Scientist: The target is citrate lyase holo-[acyl-carrier protein] synthase from Loigolactobacillus rennini: MSEQAVLNGPAITLMEMLAARDQRVARQKELLITYPQTSLISVTLRVPGPVKTGTQIHGVFKQLLADLLTQFKATLVFHEAQQLATGDLAFLVVTQPPRQLKQQLLHYEQQHRFCLLCDFDVVYLAAGQLQQVSRRELGIAPRRCLVCGGDAKVCSRTRKHGIKAVQQAVATIVQGGFS

The starting design is a 63-residue minibinder: QEFTPEEEERLERMLEEYYRYYERQKDRYRRLNGGGGDDDYLDKIEEDIFDFLFAYQSELRRR

In silico complex, binder last:
């Protein structure tokens, strides 16, 4: 089973990806204005390279989303998911305080291997401005490299692994499914 | 392996687009988060940009 079977979506440009990041932020702010005094969980995928989507990874993402909706059912006030050429994403709006929510999500992501491919961002409004809870703010270790387990930022900046090796690591995680 | 002038121009445009976008996000993030310097958001943008540049360079080397 090849990486193309896992990531068989369209290739996108860098500018398309950056525009998608801007649209994501705008939508997050929209939702937090619509649902005051809430926190937003932004769920996106950590897929390197210009192909961000595929049939298999989308299938596992849907299973992740279903589990998250169960996990947060008691405090959930709104959710949406989008299957975009720039990657699957979901927003969950919940009544939990943002720092406690981020800690819960950090614990959650340790329970599921697929979450190695996910970014769980906690976003909220303070004084009308969009804020995000950071790992550093909570004293949490940086993200790990998918290939070697070292610091992901260091591996990326030094190009320690080739893009093919990183994409194969992604494919292996996706092929393992959600569990 | 050497790039054609067109390929070099494309790489330079990608780097220029990245630099402009990253600087705008750095200013926005600083204002939104009170200048605290937390960089999870900026790190993810940087990872995307390096991944795209690296993927393009890898395709050129395969020629």
């Amino acid at each position: 089973m090849s990486e193309q079977a896992v990531l068989n979506g369209p290739a996108i440009t860098l500018m398309e990806m950056l525009a998608a990041r801007d649209q994501r932020v705008a939508r997050q702010k929209e939702l937090l204005i619509t649902y005051p005094q809430t926190s937003l969980i932004s769920v996106t995928l950590r897929v390197p390279g210009p192909v961000k989507t595929g049939t298999q990874i989308h299938g596992v993402f849907k299973q992740l989303l279903a589990d998250l909706l169960t996990q947060f059912k008691a405090t959930l006030v709104f959710h949406e998911a989008q299957q975009l050429a720039t990657g699957d994403l979901a927003f969950l709006v919940v009544t939990q305080p943002p720092r406690q929510l981020k800690q819960q999500l950090l614990h959650y992501e340790q329970q599921h291997r697929f979450c190695l491919l996910c970014d769980f961002d906690v976003v909220y409004l303070a004084a009308g401005q969009l804020q995000q809870v950071s790992r550093r703010e909570l004293g949490i270790a940086p993200r790990r490299c998918l290939v070697c387990g070292g610091d992901a930022k260091v591996c990326s900046r030094t190009r320690k692994h080739g893009i093919k090796a990183v994409q194969q690591a992604v494919a292996t995680i996706v092929q393992g499914g959600f569990s | 392996q050497e790039f054609t002038p067109e390929e070099e121009e494309r790489l330079e445009r990608m780097l220029e687009e990245y630099y402009r976008y990253y600087e705008r996000q750095k200013d926005r993030y600083r204002r939104l988060n009170g200048g605290g310097g937390d960089d999870d958001y900026l790190d993810k943008i940087e990872e995307d940009i390096f991944d795209f540049l690296f993927a393009y360079q890898s395709e050129l080397r395969r020629r």

How does it sit?

Colleague: It has two helices joined by a loop. On the first, Tyr21 meets the target's Leu18 and Asp22. On the second, Phe52 rests among the target's Ile12, Thr13, Leu14, Met17, Pro50 and Lys52, while several acidic side chains pair with target arginines and a lysine. All structures and binding effects here are computed, not measured, and may be mistaken.

Scientist: Good or bad for binding: Y18F, D39N, F52R and A55I together?

Colleague: Bad, by prediction. This candidate has no reliable pose, so its new contacts are unknown. The binder gives up Asp39's salt bridge to target Arg136 and puts a charge where Phe52 meets a largely nonpolar patch. That mismatch may hurt, but no single replacement can be blamed.

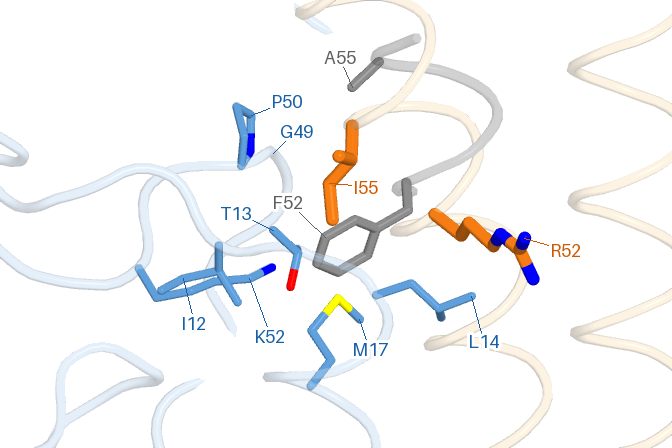
F52R and A55I near target Leu14, Met17 and Pro50, with old side chains gray, new ones orange and target residues blue. The close-ups each come from a single predicted structure, whose polar contacts are dashed; only those that persist from model to model count as bonds in the text.

Scientist: I'm thinking about D40E. Worth it?

Colleague: Probably, yes; a gain is predicted. The binder's Asp40 pairs with target Arg143. Glu40 instead forms salt bridges to target Lys102 and Arg135, keeping the hydrogen bond to Arg135's backbone. Its longer reach may help, despite bringing it near the target's acidic Asp121. This becomes the baseline.

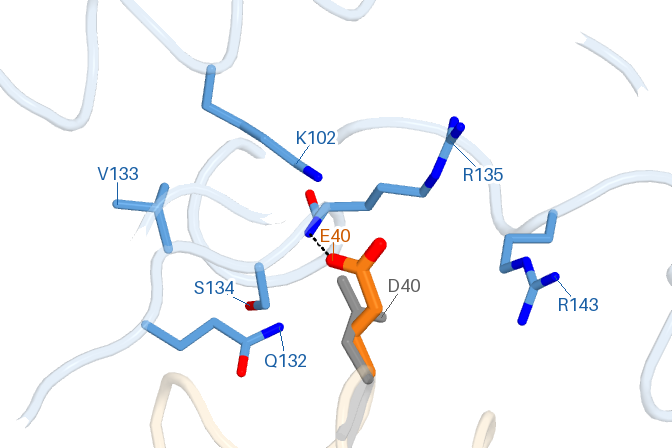
D40E with target Lys102, Arg135 and Arg143.

Scientist: Is D43Y with F52W likely to gain or lose affinity?

Colleague: Predicted to lose it. The binder's Tyr43 trades a salt bridge with target Lys153 for hydrogen bonds to nearby backbone. Trp52 bonds to the backbone of target Ile12 but loses Phe52's packing against Met17 and Lys52, among others. Either the missing charge or the bulkier ring could be responsible.

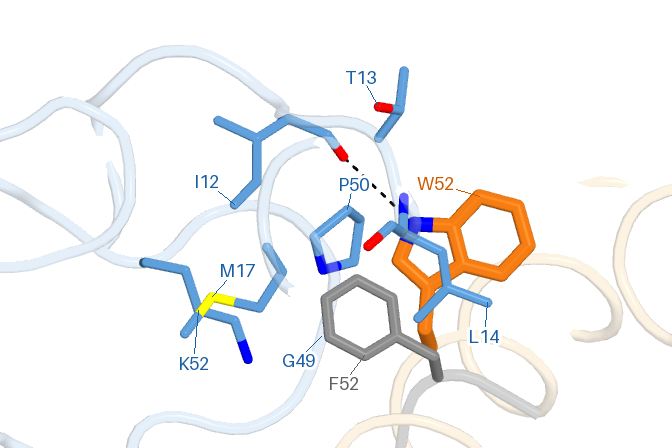
F52W with target Ile12, Leu14, Met17 and Pro50.

Scientist: Should I prioritize D43E, K44R, D48T and Q57S as a set?

Colleague: No particular reason; predicted binding is about the same, though the pose shifts. The binder's position 43 switches its salt bridge from target Lys153 to Arg136. Arg44 keeps the target's Asp119 and Asp121 as partners but lies near positive Arg143. Thr48 exchanges a salt bridge with target Arg21 for a hydrogen bond, adding contact with Met17 and Leu18. Position 57 only grazes the target either way. The baseline stays.

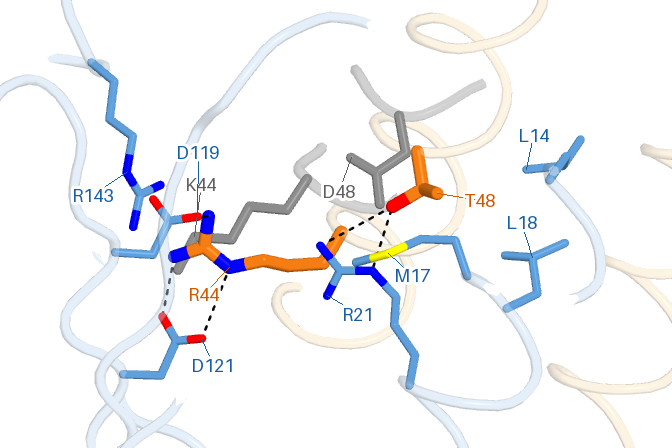
K44R and D48T with target Met17, Arg21, Asp119 and Asp121.

Scientist: Judge Y21E with D48L: does binding drop?

Colleague: No, it is predicted to hold, again with a shifted pose. The binder's Glu21 still touches target Leu18 but loses tyrosine's contact with Asp22. Leu48 leaves the salt bridge with target Arg21 and settles against Leu14 and Met17. Nonpolar packing may offset the lost polar bonds. Neither is kept.

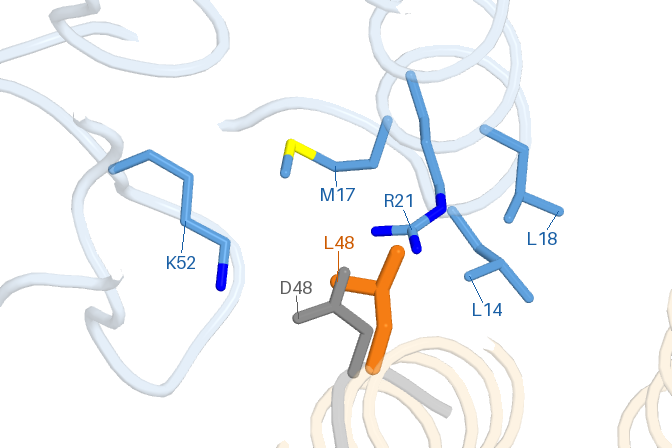
D48L with target Leu14, Met17 and Arg21.

Scientist: And D39K, good or bad?

Colleague: Neither, in the prediction. The binder's Asp39 only brushes target Arg136 in the baseline, and lysine only brushes Arg136 and Lys153. Such a peripheral position apparently tolerates a reversed charge. Asp39 stays.

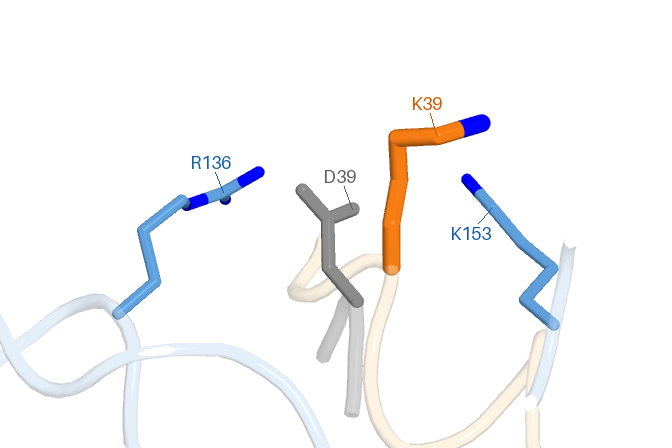
D39K with target Arg136 and Lys153.

Scientist: Would N33F be worth making?

Colleague: Probably; binding is predicted to rise. Asn33, in the binder's loop, hardly reaches target Gln131, whereas phenylalanine packs against both Leu130 and Gln131. The pose shifts, bringing binder Tyr41 onto target Val25. The ring plausibly gives the loop a nonpolar anchor on that target strand. This is the new baseline.

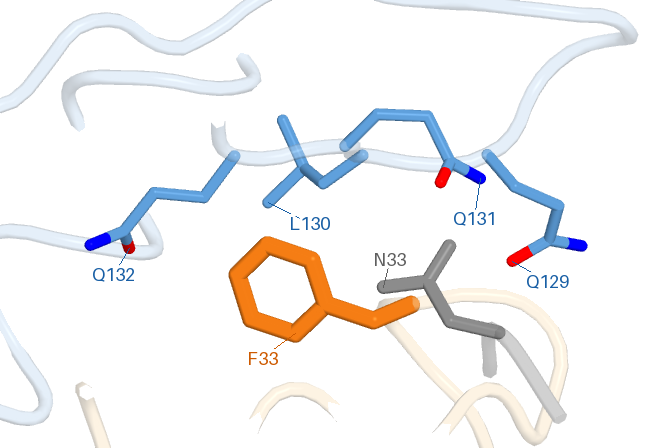
N33F with target Leu130 and Gln131, the old binder laid onto the new pose.

Scientist: Assess Y21I, R28A, L32A and I45G together: affinity gained or lost?

Colleague: Lost, according to the prediction. The binder's Ile21 retains tyrosine's contacts with target Met15 and Leu18, and Ala32 makes a backbone hydrogen bond to target Leu130. But Ala28 drops the salt bridge to target Asp22, and Gly45 no longer packs on target Leu18. Those losses could explain it, as could glycine's tendency to loosen a helix.

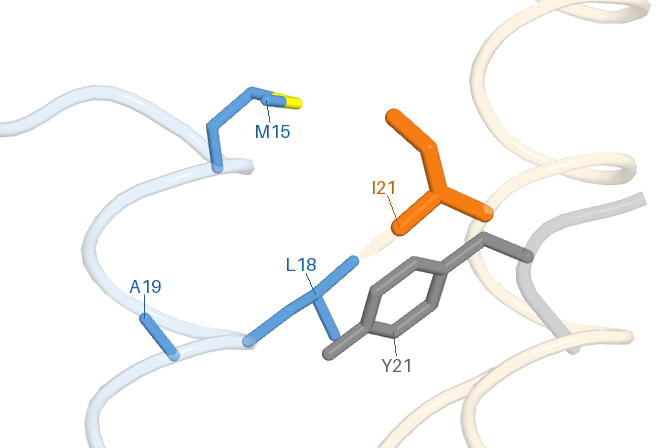
Y21I with target Met15, Leu18 and Ala19.

Scientist: Does F54L deserve priority?

Colleague: Not especially; no real change is expected. The binder's Leu54 keeps phenylalanine's packing against target Gly162 and Ile163 while losing Arg159. A smaller nonpolar side chain seems sufficient here. The baseline stands.

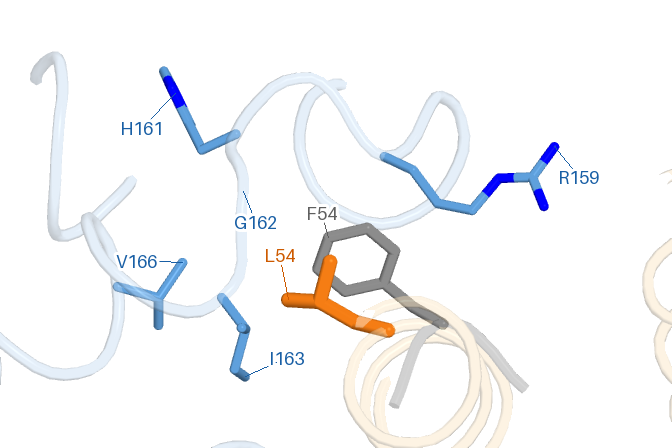
F54L with target Arg159, Gly162 and Ile163.

Scientist: Does binding drop with Y18V, E40L, D51Y and F52L?

Colleague: Yes, a large drop is predicted. The binder's Val18 still touches target Leu14, but Leu40 loses the hydrogen bond to target Arg135's backbone. Tyr51 gives up the bonds to target Gly49 and Lys52, and Leu52 loses the ring's contacts with target Ile12, Thr13, Met17 and Lys52. Weakening neighboring anchors together may be costly, though the causes can't be separated.

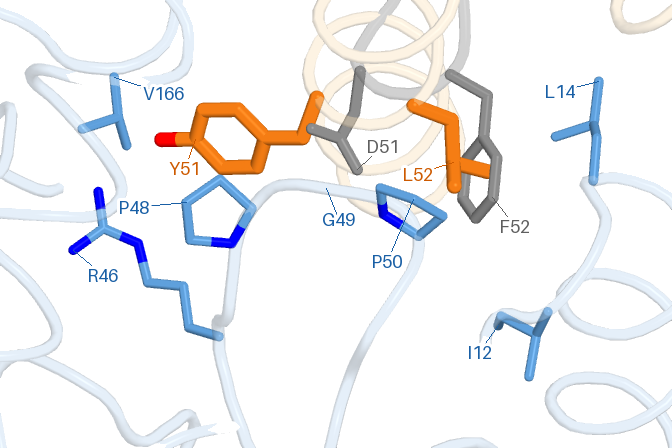
F52L and D51Y with target Leu14, Pro48, Gly49 and Pro50.

Scientist: Is D51S alone good or bad?

Colleague: Neither, as modelled. The binder's Ser51 still packs against target Pro48 and hydrogen-bonds to Gly49's backbone, giving up the salt bridge to Lys52. That suggests the charge is dispensable when a small polar side chain remains. Asp51 stays.

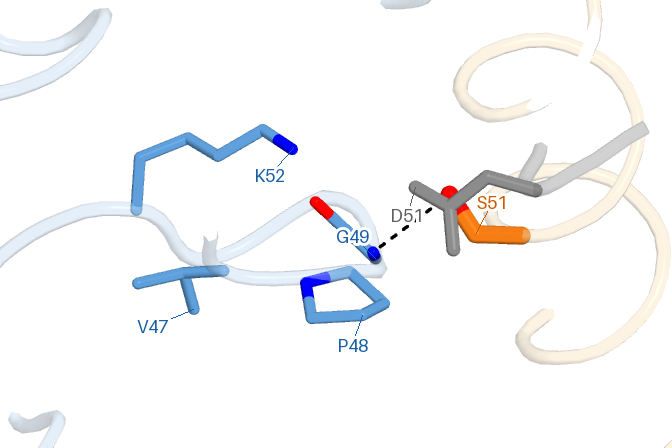
D51S with target Pro48, Gly49 and Lys52.

Scientist: I'm considering Y21I with R28K. Worth it?

Colleague: Probably, yes; stronger binding is expected. The binder's Ile21 keeps target Met15 but releases Leu18, and Lys28 preserves arginine's salt bridge to target Asp22. Elsewhere, binder Tyr29 and Gly34 gain hydrogen bonds to the target's backbone, and Ile49 packs on target Leu14. The benefit may be indirect, since neither replacement adds a contact itself. Both enter the baseline.

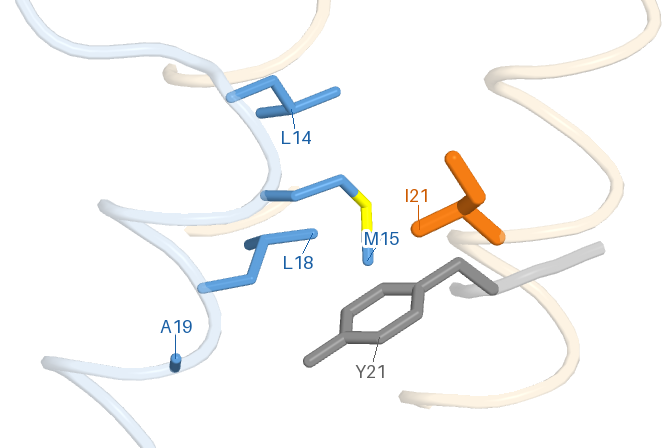
Y21I with target Leu14, Met15 and Leu18.

Scientist: Would F50N gain or lose affinity?

Colleague: Likely neither; predicted affinity holds. The binder's Phe50 has no consistent contact in this baseline, and asparagine merely skims target Arg159, so there seems little to lose or gain. Phe50 remains.

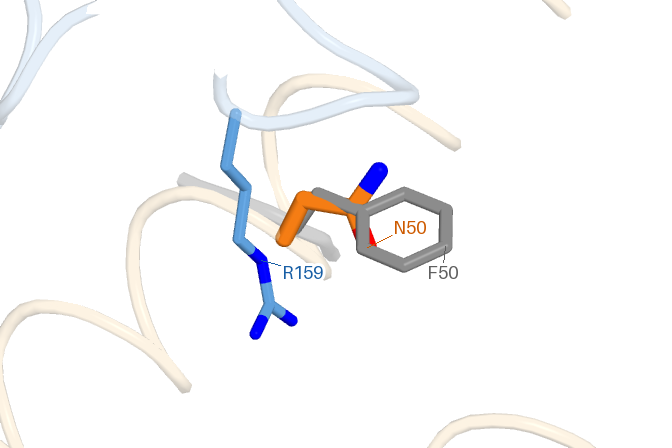
F50N with target Arg159.

Scientist: Should I prioritize the candidate with G37A, D38L, F52Y and F54L?

Colleague: Yes; predicted binding rises. The binder's Ala37 packs against target Gln131 and Gln132, where glycine made scant contact, while position 38 has no lasting partner before or after. Tyr52 keeps most of phenylalanine's packing and adds a hydrogen bond to target Ile12's backbone. Leu54 moves from target Arg159 to Gly162 and Ile163. Tryptophan made that Ile12 bond too, so tyrosine's fit may matter more than the bond alone. The credit can't be divided, and all four join the baseline.

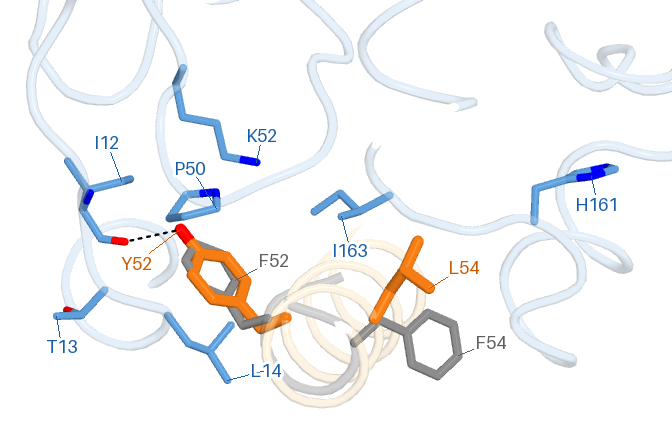
F52Y and F54L with target Ile12, Leu14, Pro50 and Ile163.

Scientist: Judge R31G, D48L, I49L and L53F: does binding drop?

Colleague: No, it is predicted to climb. The binder's Leu48 trades the salt bridge with target Arg21 for packing on Leu14, Met17 and Leu18. Leu49 and Phe53 turn glancing contacts into packing, on target Leu14 and Arg159 respectively. Gly31 keeps the backbone hydrogen bond to target Gln129. Fuller nonpolar coverage may explain the gain, but D48L brought none when paired with Y21E, so it can't take sole credit. This becomes the baseline.

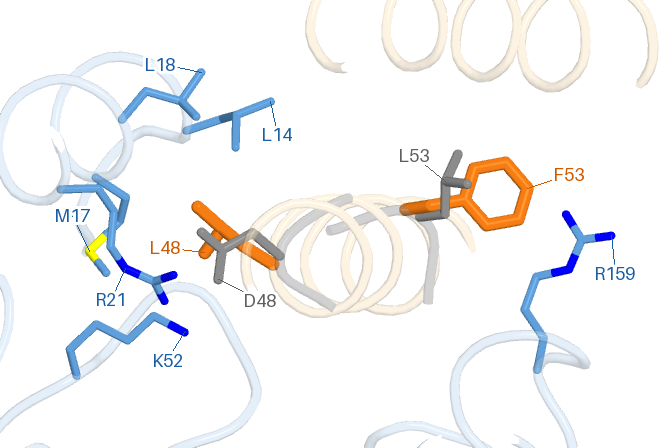
D48L and L53F with target Leu14, Met17, Leu18 and Arg159.

Scientist: Good or bad: E40Y with F53W?

Colleague: Neither is predicted. The binder's Glu40 now just packs on target Gln132 and Ser134; tyrosine keeps Gln132 and hydrogen-bonds to Asp121. Trp53 lies against target Arg159 as phenylalanine does. The extra bulk seems tolerated without benefit, and the baseline stays.

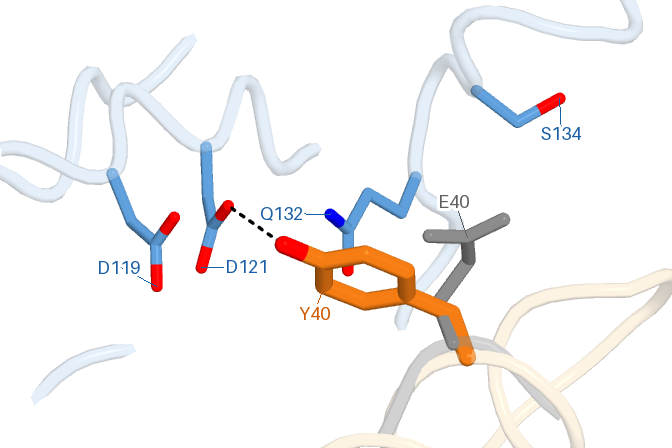
E40Y with target Asp121, Gln132 and Ser134.

Scientist: Is E47S worth trying?

Colleague: Not for binding; little change is expected. The binder's Glu47 pairs with target Arg46, while serine finds no stable partner, and binder Lys44 also loses its bridge to target Asp119. The contacts don't explain why this costs so little. Glu47 stays.

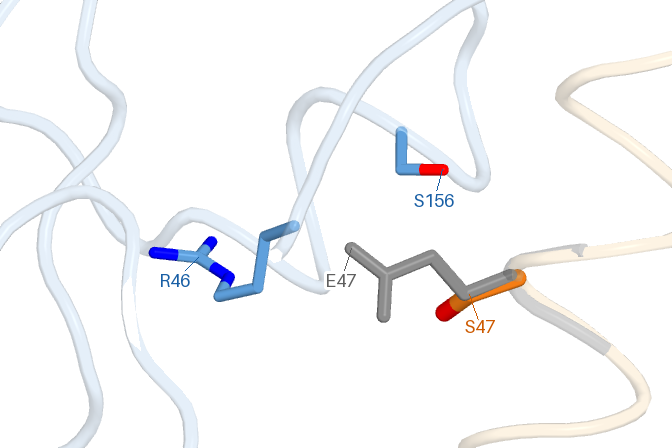
E47S with target Arg46 and Ser156.

Scientist: Which design comes out best overall?

Colleague: The one carrying Y21I, R28K, R31G, N33F, G37A, D38L, D40E, D48L, I49L, F52Y, L53F and F54L. It is predicted to bind far better than the start, with a confidently modelled interface: QEFTPEEEERLERMLEEYYRIYERQKDKYRGLFGGGALDEYLDKIEELLFDYFLAYQSELRRR

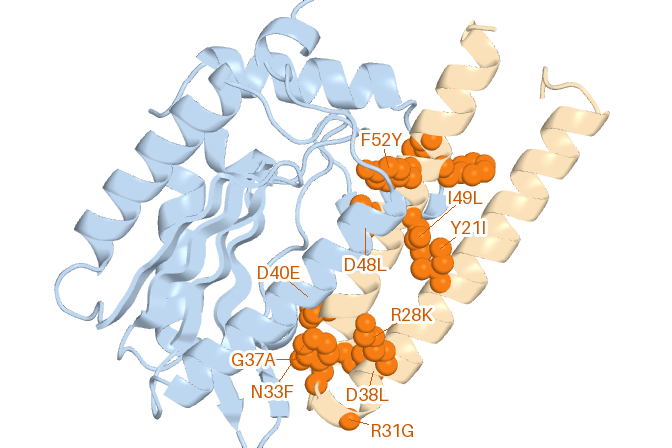
The final complex, target pale blue and binder pale orange, with side chains that differ from the start as orange spheres.

Scientist: So what does this target want from a binder?

Colleague: The predictions favor nonpolar coverage of the target's Leu14, Met17 and Leu18, supplied by binder Tyr18, Ile21, Leu48 and Leu49. Beside them, binder position 52 appears to suit tyrosine or phenylalanine, reaching from target Ile12 to Pro50. They also favor an aromatic ring at binder position 33 against target Leu130, with backbone hydrogen bonds from the surrounding residues to that strand. Binder Phe53 and Leu54 add packing on target Arg159.

Around these contacts, the favored design matches charges: binder Lys28 faces target Asp22, Lys44 faces Asp119 and Asp121, and Asp43 and Glu46 face the basic patch of Lys153 and Arg157. Glutamate is preferred to aspartate at binder position 40, although its early salt bridges don't persist. Binder positions 39, 47, 50 and 51 each tolerate the single replacement tried.

The predictions argue against arginine, tryptophan or leucine at binder position 52, and against stripping the side chains at 28 and 45. Those warnings come from combined replacements, so each remains an inference.